# Minibinder side chains against a bacterial four helix bundle protein

The target was a bacterial four helix bundle protein, with this sequence: MKLEEFKVYQLSMEIAEKIWAIVDGWNYFAKDTVGKQLVRAVDSVAANLSEGYGRYHFRESINFSCDSRGSLFETKTWLTKARNRKLLKTSDYLLFSQQIYDIGVRLNNYIKSIGKINNHKYNGAANDN

The minibinder started as: MSSEDKPILDILKKYLPDVSESKLKKIISASAKAIKAKKKAKKSGSKSDAKKFKAELDKLEDLVRDELGNLKNVSSDSIGDALSGIVKFAMNQ

Modelled complex:
Amino acid sequence: MKLEEFKVYQLSMEIAEKIWAIVDGWNYFAKDTVGKQLVRAVDSVAANLSEGYGRYHFRESINFSCDSRGSLFETKTWLTKARNRKLLKTSDYLLFSQQIYDIGVRLNNYIKSIGKINNHKYNGAANDN
Amino acid sequence: MSSEDKPILDILKKYLPDVSESKLKKIISASAKAIKAKKKAKKSGSKSDAKKFKAELDKLEDLVRDELGNLKNVSSDSIGDALSGIVKFAMNQ
């Protein structure tokens, strides 16, 4: 399966573009403070997924996918700060919060599936050098 | 105003226990207008009514921030949480 066909990657790319479009409309101070951190965090969700997807070892794939989940939580924190600082309307905050939740559910399922495949390989006693 | 005001009042008192009844009544009134606009948009399904609902939510947010933003006993987090509660309630009507 191609990375671009991976649903959690697609959703992570989509939310990052929506957040970019909002931050792009902020004044310079907001862009250079909250905006910089928010865009970095949300871009890291997909970036860490793609890095984990390119690894040969399941342990590394799990580690980068967990890093992606960490970036997703950081994105929620910066969105909350944006709401509190009047940079983001509450209705938009709530819609982004739901999108983050949906990505988080899918990401948790993906991490779980990687762990399942890894355990199966060890139990299957296949010796790869 | 109505029986629908009770859930909004409960949310507001949870996050804003130190805010005056006068300010809470203003917020409840604005919330009722947003809920009315939501119910109309749900019934009609039109893009025009959806835009009107969004405009009422923005007016509600501006009112809340204008009434509460300068109060020393009310934190930015409390305002944000109260807004999230009442806006979420309105969006789910």
């Amino acid at each position: 399966m191609k990375l671009e066909e991976f649903k959690v990657y697609q959703l992570s790319m989509e939310i990052a573009e929506k957040i970019w479009a909002i931050v792009d409309g902020w004044n310079y101070f907001a862009k250079d403070t909250v905006g910089k951190q928010l865009v970095r965090a949300v871009d890291s969700v997909a970036a860490n997924l793609s890095e984990g997807y390119g690894r040969y070892h399941f342990r590394e794939s799990i580690n980068f996918s967990c890093d992606s989940r960490g970036s997703l939580f950081e994105t929620k924190t910066w969105l909350t700060k944006a709401r509190n600082r009047k940079l983001l309307k509450t209705s938009d905050y709530l819609l982004f919060s739901q999108q983050i939740y949906d990505i988080g559910v899918r990401l948790n399922n993906y991490i779980k599936s990687i762990g399942k495949i890894n355990n199966h390989k060890y139990n299957g006693a296949a010796n790869d050098n | 105003m109505s029986s629908e005001d009770k859930p909004i009042l409960d949310i507001l008192k949870k996050y804003l226990p130190d805010v005056s009844e006068s300010k809470l009544k203003k917020i409840i009134s604005a919330s009722a207008k947003a809920i009315k606009a939501k119910k109309k948009a749900k019934k009609s399904g039109s893009k025009s009514d959806a835009k009107k609902f969004k405009a009422e939510l923005d007016k509600l947010e501006d009112l809340v921030r204008d009434e509460l933003g300068n109060l020393k006993n009310v934190s930015s987090d409390s305002i944000g949480d109260a807004l999230s509660g009442i806006v979420k309630f309105a969006m789910n009507q």

All structures and effects on binding were computed by a prediction model, and none was measured in the lab.

## Around the target's N84

Step 1 made two changes in the binder's helix 4, S76L and D77Y, and predicted affinity fell steeply. S76 had hydrogen-bonded to the backbone of target N84, and D77 had bonded to the same residue. With both replaced, the model could not place the binder reliably. Lost polar bonds or added bulk may have been responsible, and the starting design remained the incumbent.

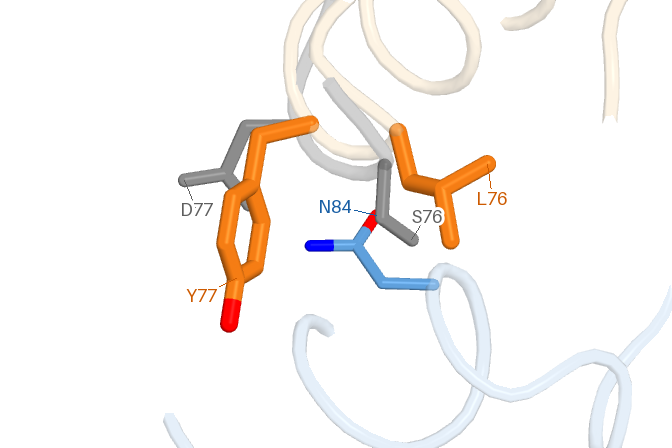
S76L and D77Y laid onto the earlier pose near target N84, with old side chains in gray, new ones in orange and target residues in blue. Here and below, any dashes link polar atoms that lie close in one sampled model; only those that persist from model to model count as bonds in the text.

Step 2, R65W in helix 3, was expected to enhance affinity and became the incumbent. The arginine had bonded to the backbone of target R83 and rested against target K86. Tryptophan gave up that bond but lay against both N84 and K86 of the target, suggesting that a broad ring suited this surface. Nearby, the salt bridge to target K89 passed from binder D62 to D58.

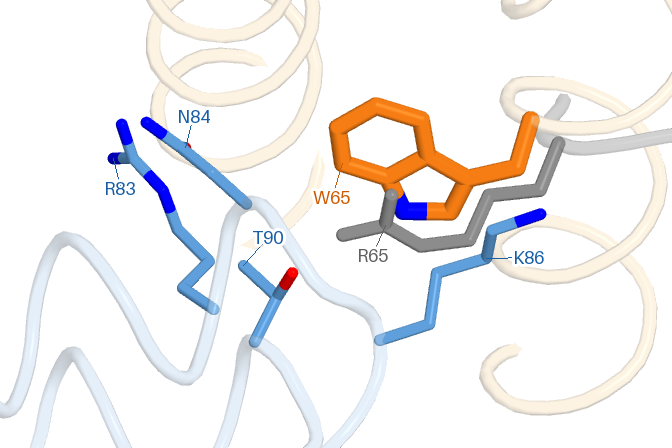
R65W with target R83, N84, K86 and T90.

## From the target's K89 to L94

Step 3 paired E61V in helix 3 with M91Q in helix 4, leaving a design far less likely to bind, by the model. E61 had packed against target K89 and T90 and hydrogen-bonded to T90's backbone and side chain, while M91 had touched target S91. No dependable pose emerged. A valine side chain cannot make those bonds, a plausible cause, though M91Q may have contributed.

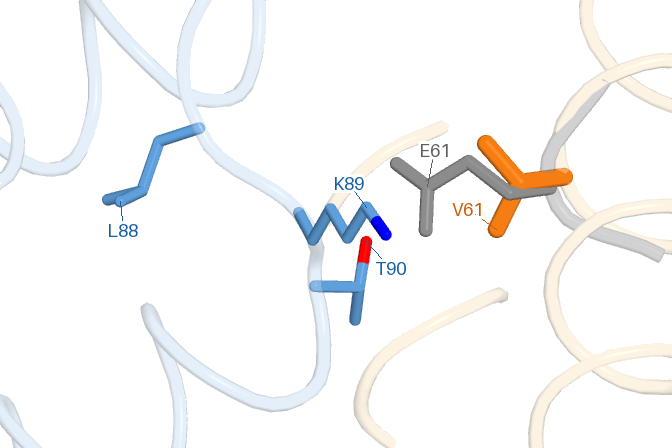
E61V laid onto the earlier pose, with target L88, K89 and T90.

With D77S and S84T in step 4, predicted affinity rose, and both helix 4 changes were carried forward. S77 lost the aspartate's bond to target N84. T84 kept the serine's bond to target R83 and added packing against target Y93 and L94, probably through its extra methyl group. Binder D62 also regained its salt bridge to target K89. The new packing offered an attractive explanation, but neither change was tested alone.

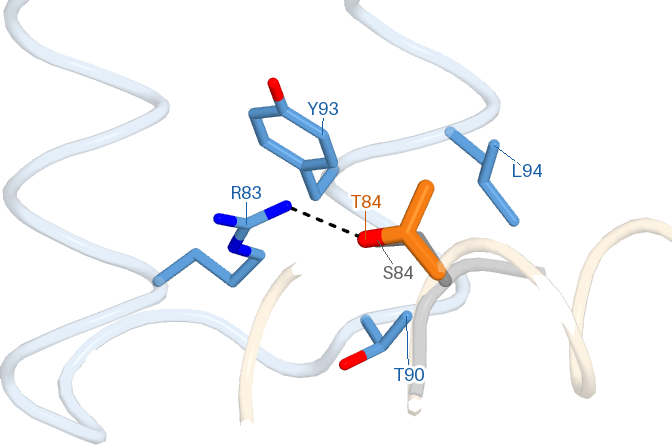
S84T among target R83, T90, Y93 and L94.

Step 5, M91F near the binder's C terminus, was predicted to be neutral. Methionine had lain against target L94 and L95, whereas phenylalanine met target S91 and L94. Either large hydrophobic side chain seemed able to cover this patch, and the incumbent kept M91.

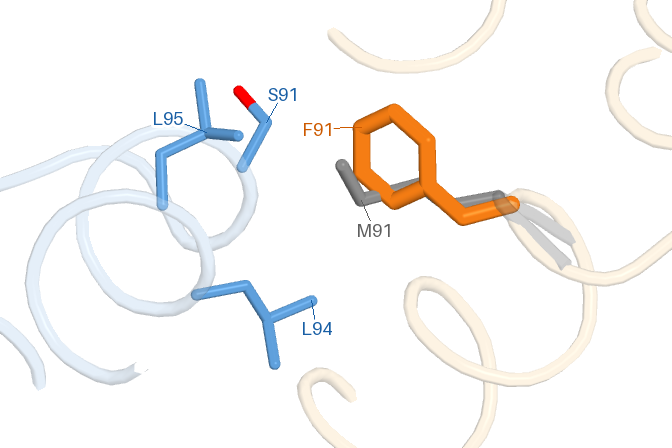
M91F beside target S91, L94 and L95.

Step 6 combined E61T and D81S and was expected to reduce affinity sharply. It removed the glutamate bonded to target T90 and the helix 4 aspartate that formed a salt bridge with target R83, and the binder's placement became uncertain. Short neutral hydroxyl groups probably lacked the reach or charge needed at one or both sites.

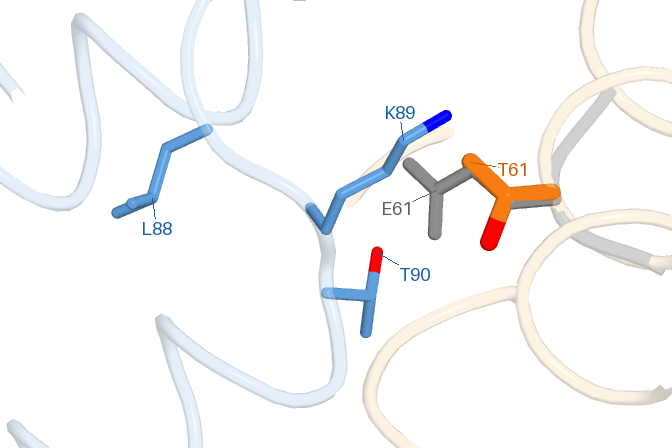
E61T superimposed on the earlier pose, near target L88, K89 and T90.

L83V and K88L, both in helix 4, were predicted to be strongly deleterious in step 7. Binder position 83 still touched target T90, and position 88 still touched target L94. The losses lay elsewhere: V87 left target S91, and M91 left target L94 and L95. The helix may have sat differently, but the changed residues' own contacts did not explain so large a drop.

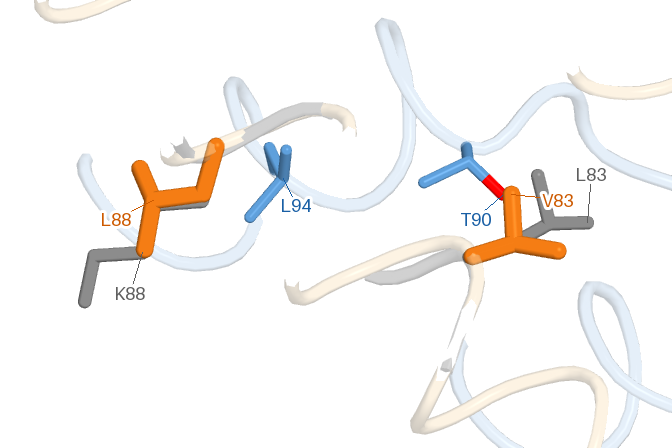
L83V and K88L with target T90 and L94.

Step 8 introduced E61D and D62N in helix 3, and predicted affinity stayed about level, so neither was adopted. The shorter D61 lost its packing on target T90 but preserved both hydrogen bonds to it. N62 replaced the salt bridge to target K89 with a hydrogen bond, while binder K54 and M91 gained contact with target S91. Small gains and losses may have cancelled.

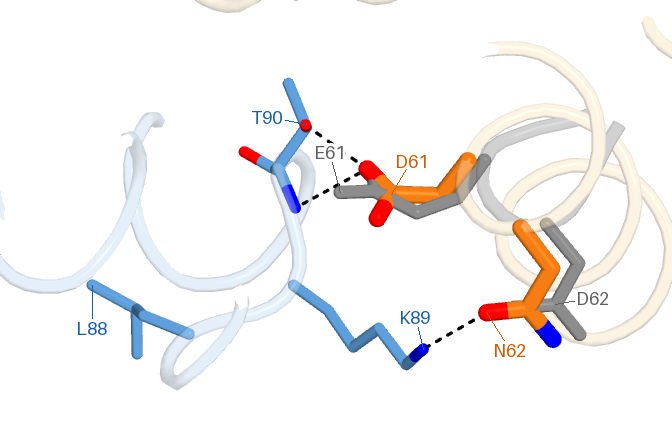
E61D and D62N facing target L88, K89 and T90.

Step 9 tried E61D with S76G, and this design was more likely to bind, by the model, so it became the incumbent. D61 again held both bonds to target T90, this time with the D62 salt bridge intact. G76 only grazed target N84, where serine had packed. Binder K54 and M91 picked up target S91, and D58 met target K89, although some helix 4 packing was lost. The difference from step 8 could reflect the glycine, the retained charge on D62, or both.

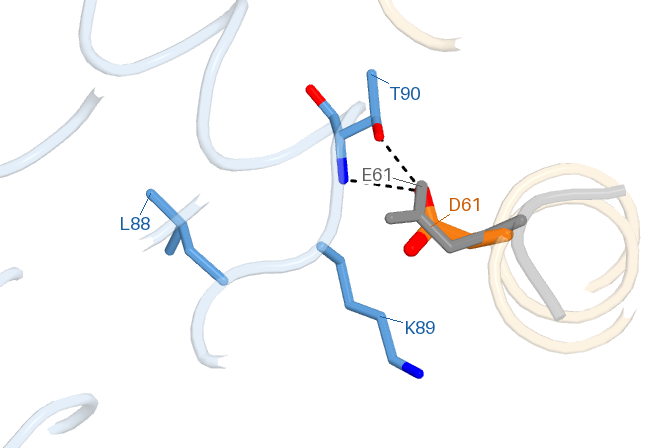
E61D alongside target L88, K89 and T90.

## The target-facing sides of binder helices 3 and 4

Predicted affinity dropped sharply in step 10, with G80E and K88W in helix 4. The backbone of G80 had hydrogen-bonded to target R83, but glutamate only brushed target R83 and N84, and neighbouring D81 lost its salt bridge. W88 kept the lysine's contact with target L94 and also reached target Q98. A side chain at binder position 80 may have crowded the arginine, though the bulky tryptophan could share the blame.

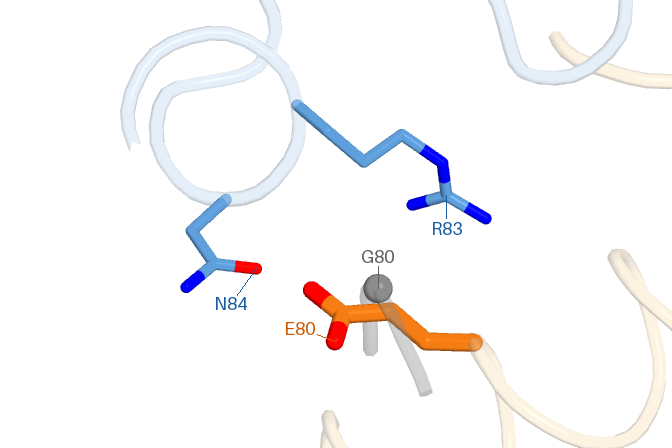
G80E next to target R83 and N84.

In step 11, K54R and D61S in helix 3 were expected to reduce affinity greatly. K54 had packed against target S91 and formed a salt bridge with target D92, while D61 had held target T90. The variant had no trustworthy pose. Since arginine retains the positive charge, losing the carboxylate seemed the likelier cause, in line with steps 3 and 6.

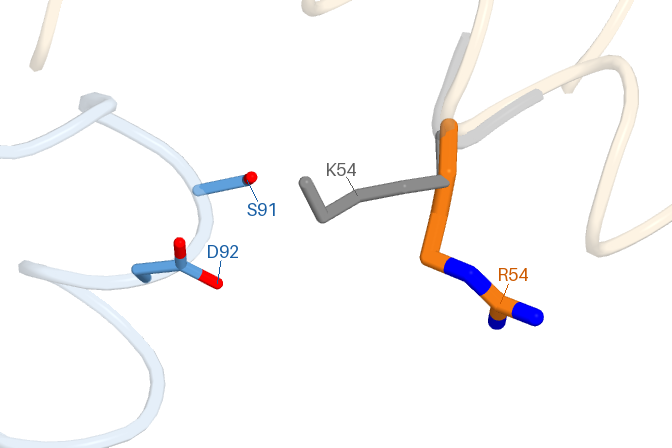
K54R laid onto the earlier pose, with target S91 and D92.

Step 12, D62K with M91A, made binding much less likely, by the model. Neither new residue kept a stable contact with the target. Lysine put a positive charge where aspartate had paired with target K89, and alanine was presumably too short to replace methionine against target S91 and L94. Binder D58 formed a salt bridge to target K89, which apparently did not compensate.

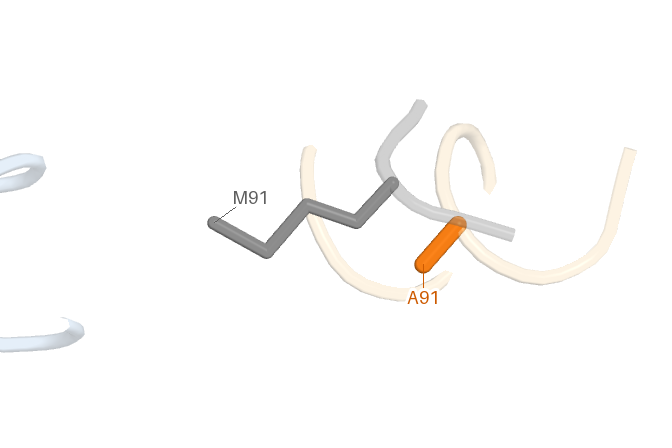
M91A with the old binder laid onto the new pose, and no target residue near enough to draw.

The helix 3 changes K54L and D58E, in step 13, were predicted to be highly deleterious. Leucine could not continue the lysine's salt bridge to target D92, and glutamate lengthened a side chain that had fitted against target K89. Either might have mattered, but the model found no reliable arrangement to inspect.

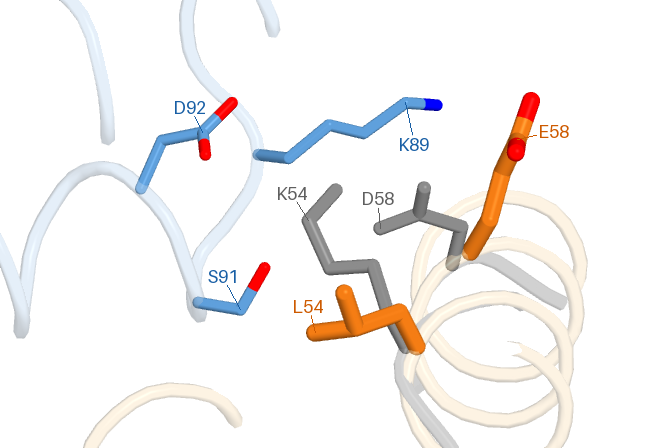
K54L and D58E superimposed on the earlier pose, with target K89, S91 and D92.

## Around the target's R83, N84 and K89

Step 14 made the single change D81K, and predicted affinity fell. The salt bridge to target R83 disappeared, leaving the lysine scarcely in contact, and the backbone bond from binder G80 went with it. This suggested that the aspartate both matched the arginine's charge and held it in place for its neighbour.

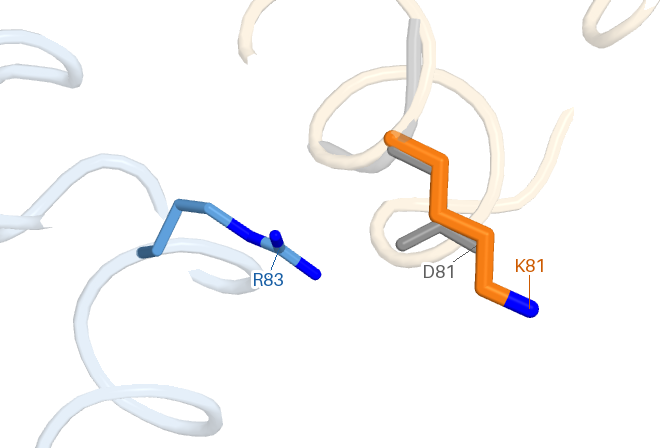
D81K opposite target R83.

D62S, alone in step 15, was expected to reduce affinity. Serine hydrogen-bonded to target K89 where aspartate had made a salt bridge, and no other contacts changed. Charge therefore seemed useful here. Asparagine had made the same trade in step 8 at no net cost, perhaps because E61D offset it or because the amide fitted better.

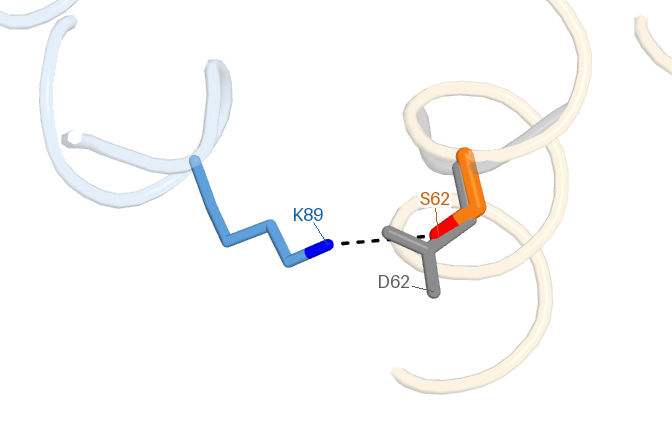
D62S beside target K89.

Step 16 brought S77H and M91N into helix 4, and the pair was predicted to be deleterious. Histidine gained a hydrogen bond to target N84, which serine had hardly reached. Asparagine, however, lost the methionine's packing on target S91 and L94. Binder T84 and K88 also left target L94, and V87 left target T90. The lost packing probably outweighed the new bond.

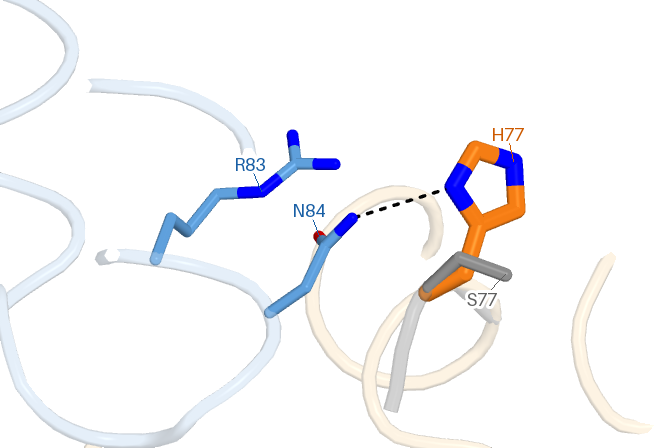
S77H with target R83 and N84.

## The whole interface

The best design came from step 9 and carried E61D, R65W, S76G, D77S and S84T. Its predicted affinity was far above that of the start, and its interface was modelled with confidence.

Its sequence was: MSSEDKPILDILKKYLPDVSESKLKKIISASAKAIKAKKKAKKSGSKSDAKKFKAELDKLDDLVWDELGNLKNVSGSSIGDALTGIVKFAMNQ

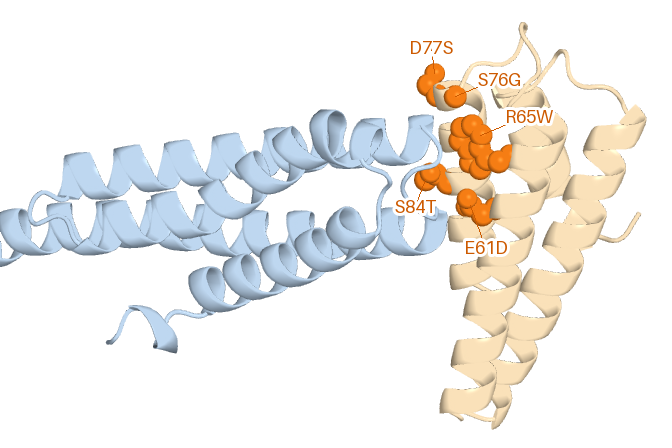
The final complex, with the target in pale blue, the binder in pale orange and side chains that differ from the start as orange spheres.

On the binder's helix 3, the predictions favored a carboxylate at position 61 to bond with target T90, aspartate at 62 to pair with target K89, and tryptophan over arginine at 65 to cover target N84 and K86. Binder K54, paired with target D92, and D58, against target K89, also seemed worth keeping.

On helix 4, they favored surrounding target R83 with the backbone of G80, the charge of D81 and the hydroxyl of T84. Binder L83, T84, V87 and K88 supplied packing across target T90 and L94, completed by a large hydrophobic residue, methionine or phenylalanine, at 91. Small residues sufficed at binder positions 76 and 77.

The clearest things to avoid in the binder, because they were modelled singly, were lysine at 81 and serine at 62. Paired changes also argued, less directly, against removing the acid at 61, reversing the charge at 62, adding bulk at 80 or at both 76 and 77, replacing K88, and making 91 small or polar.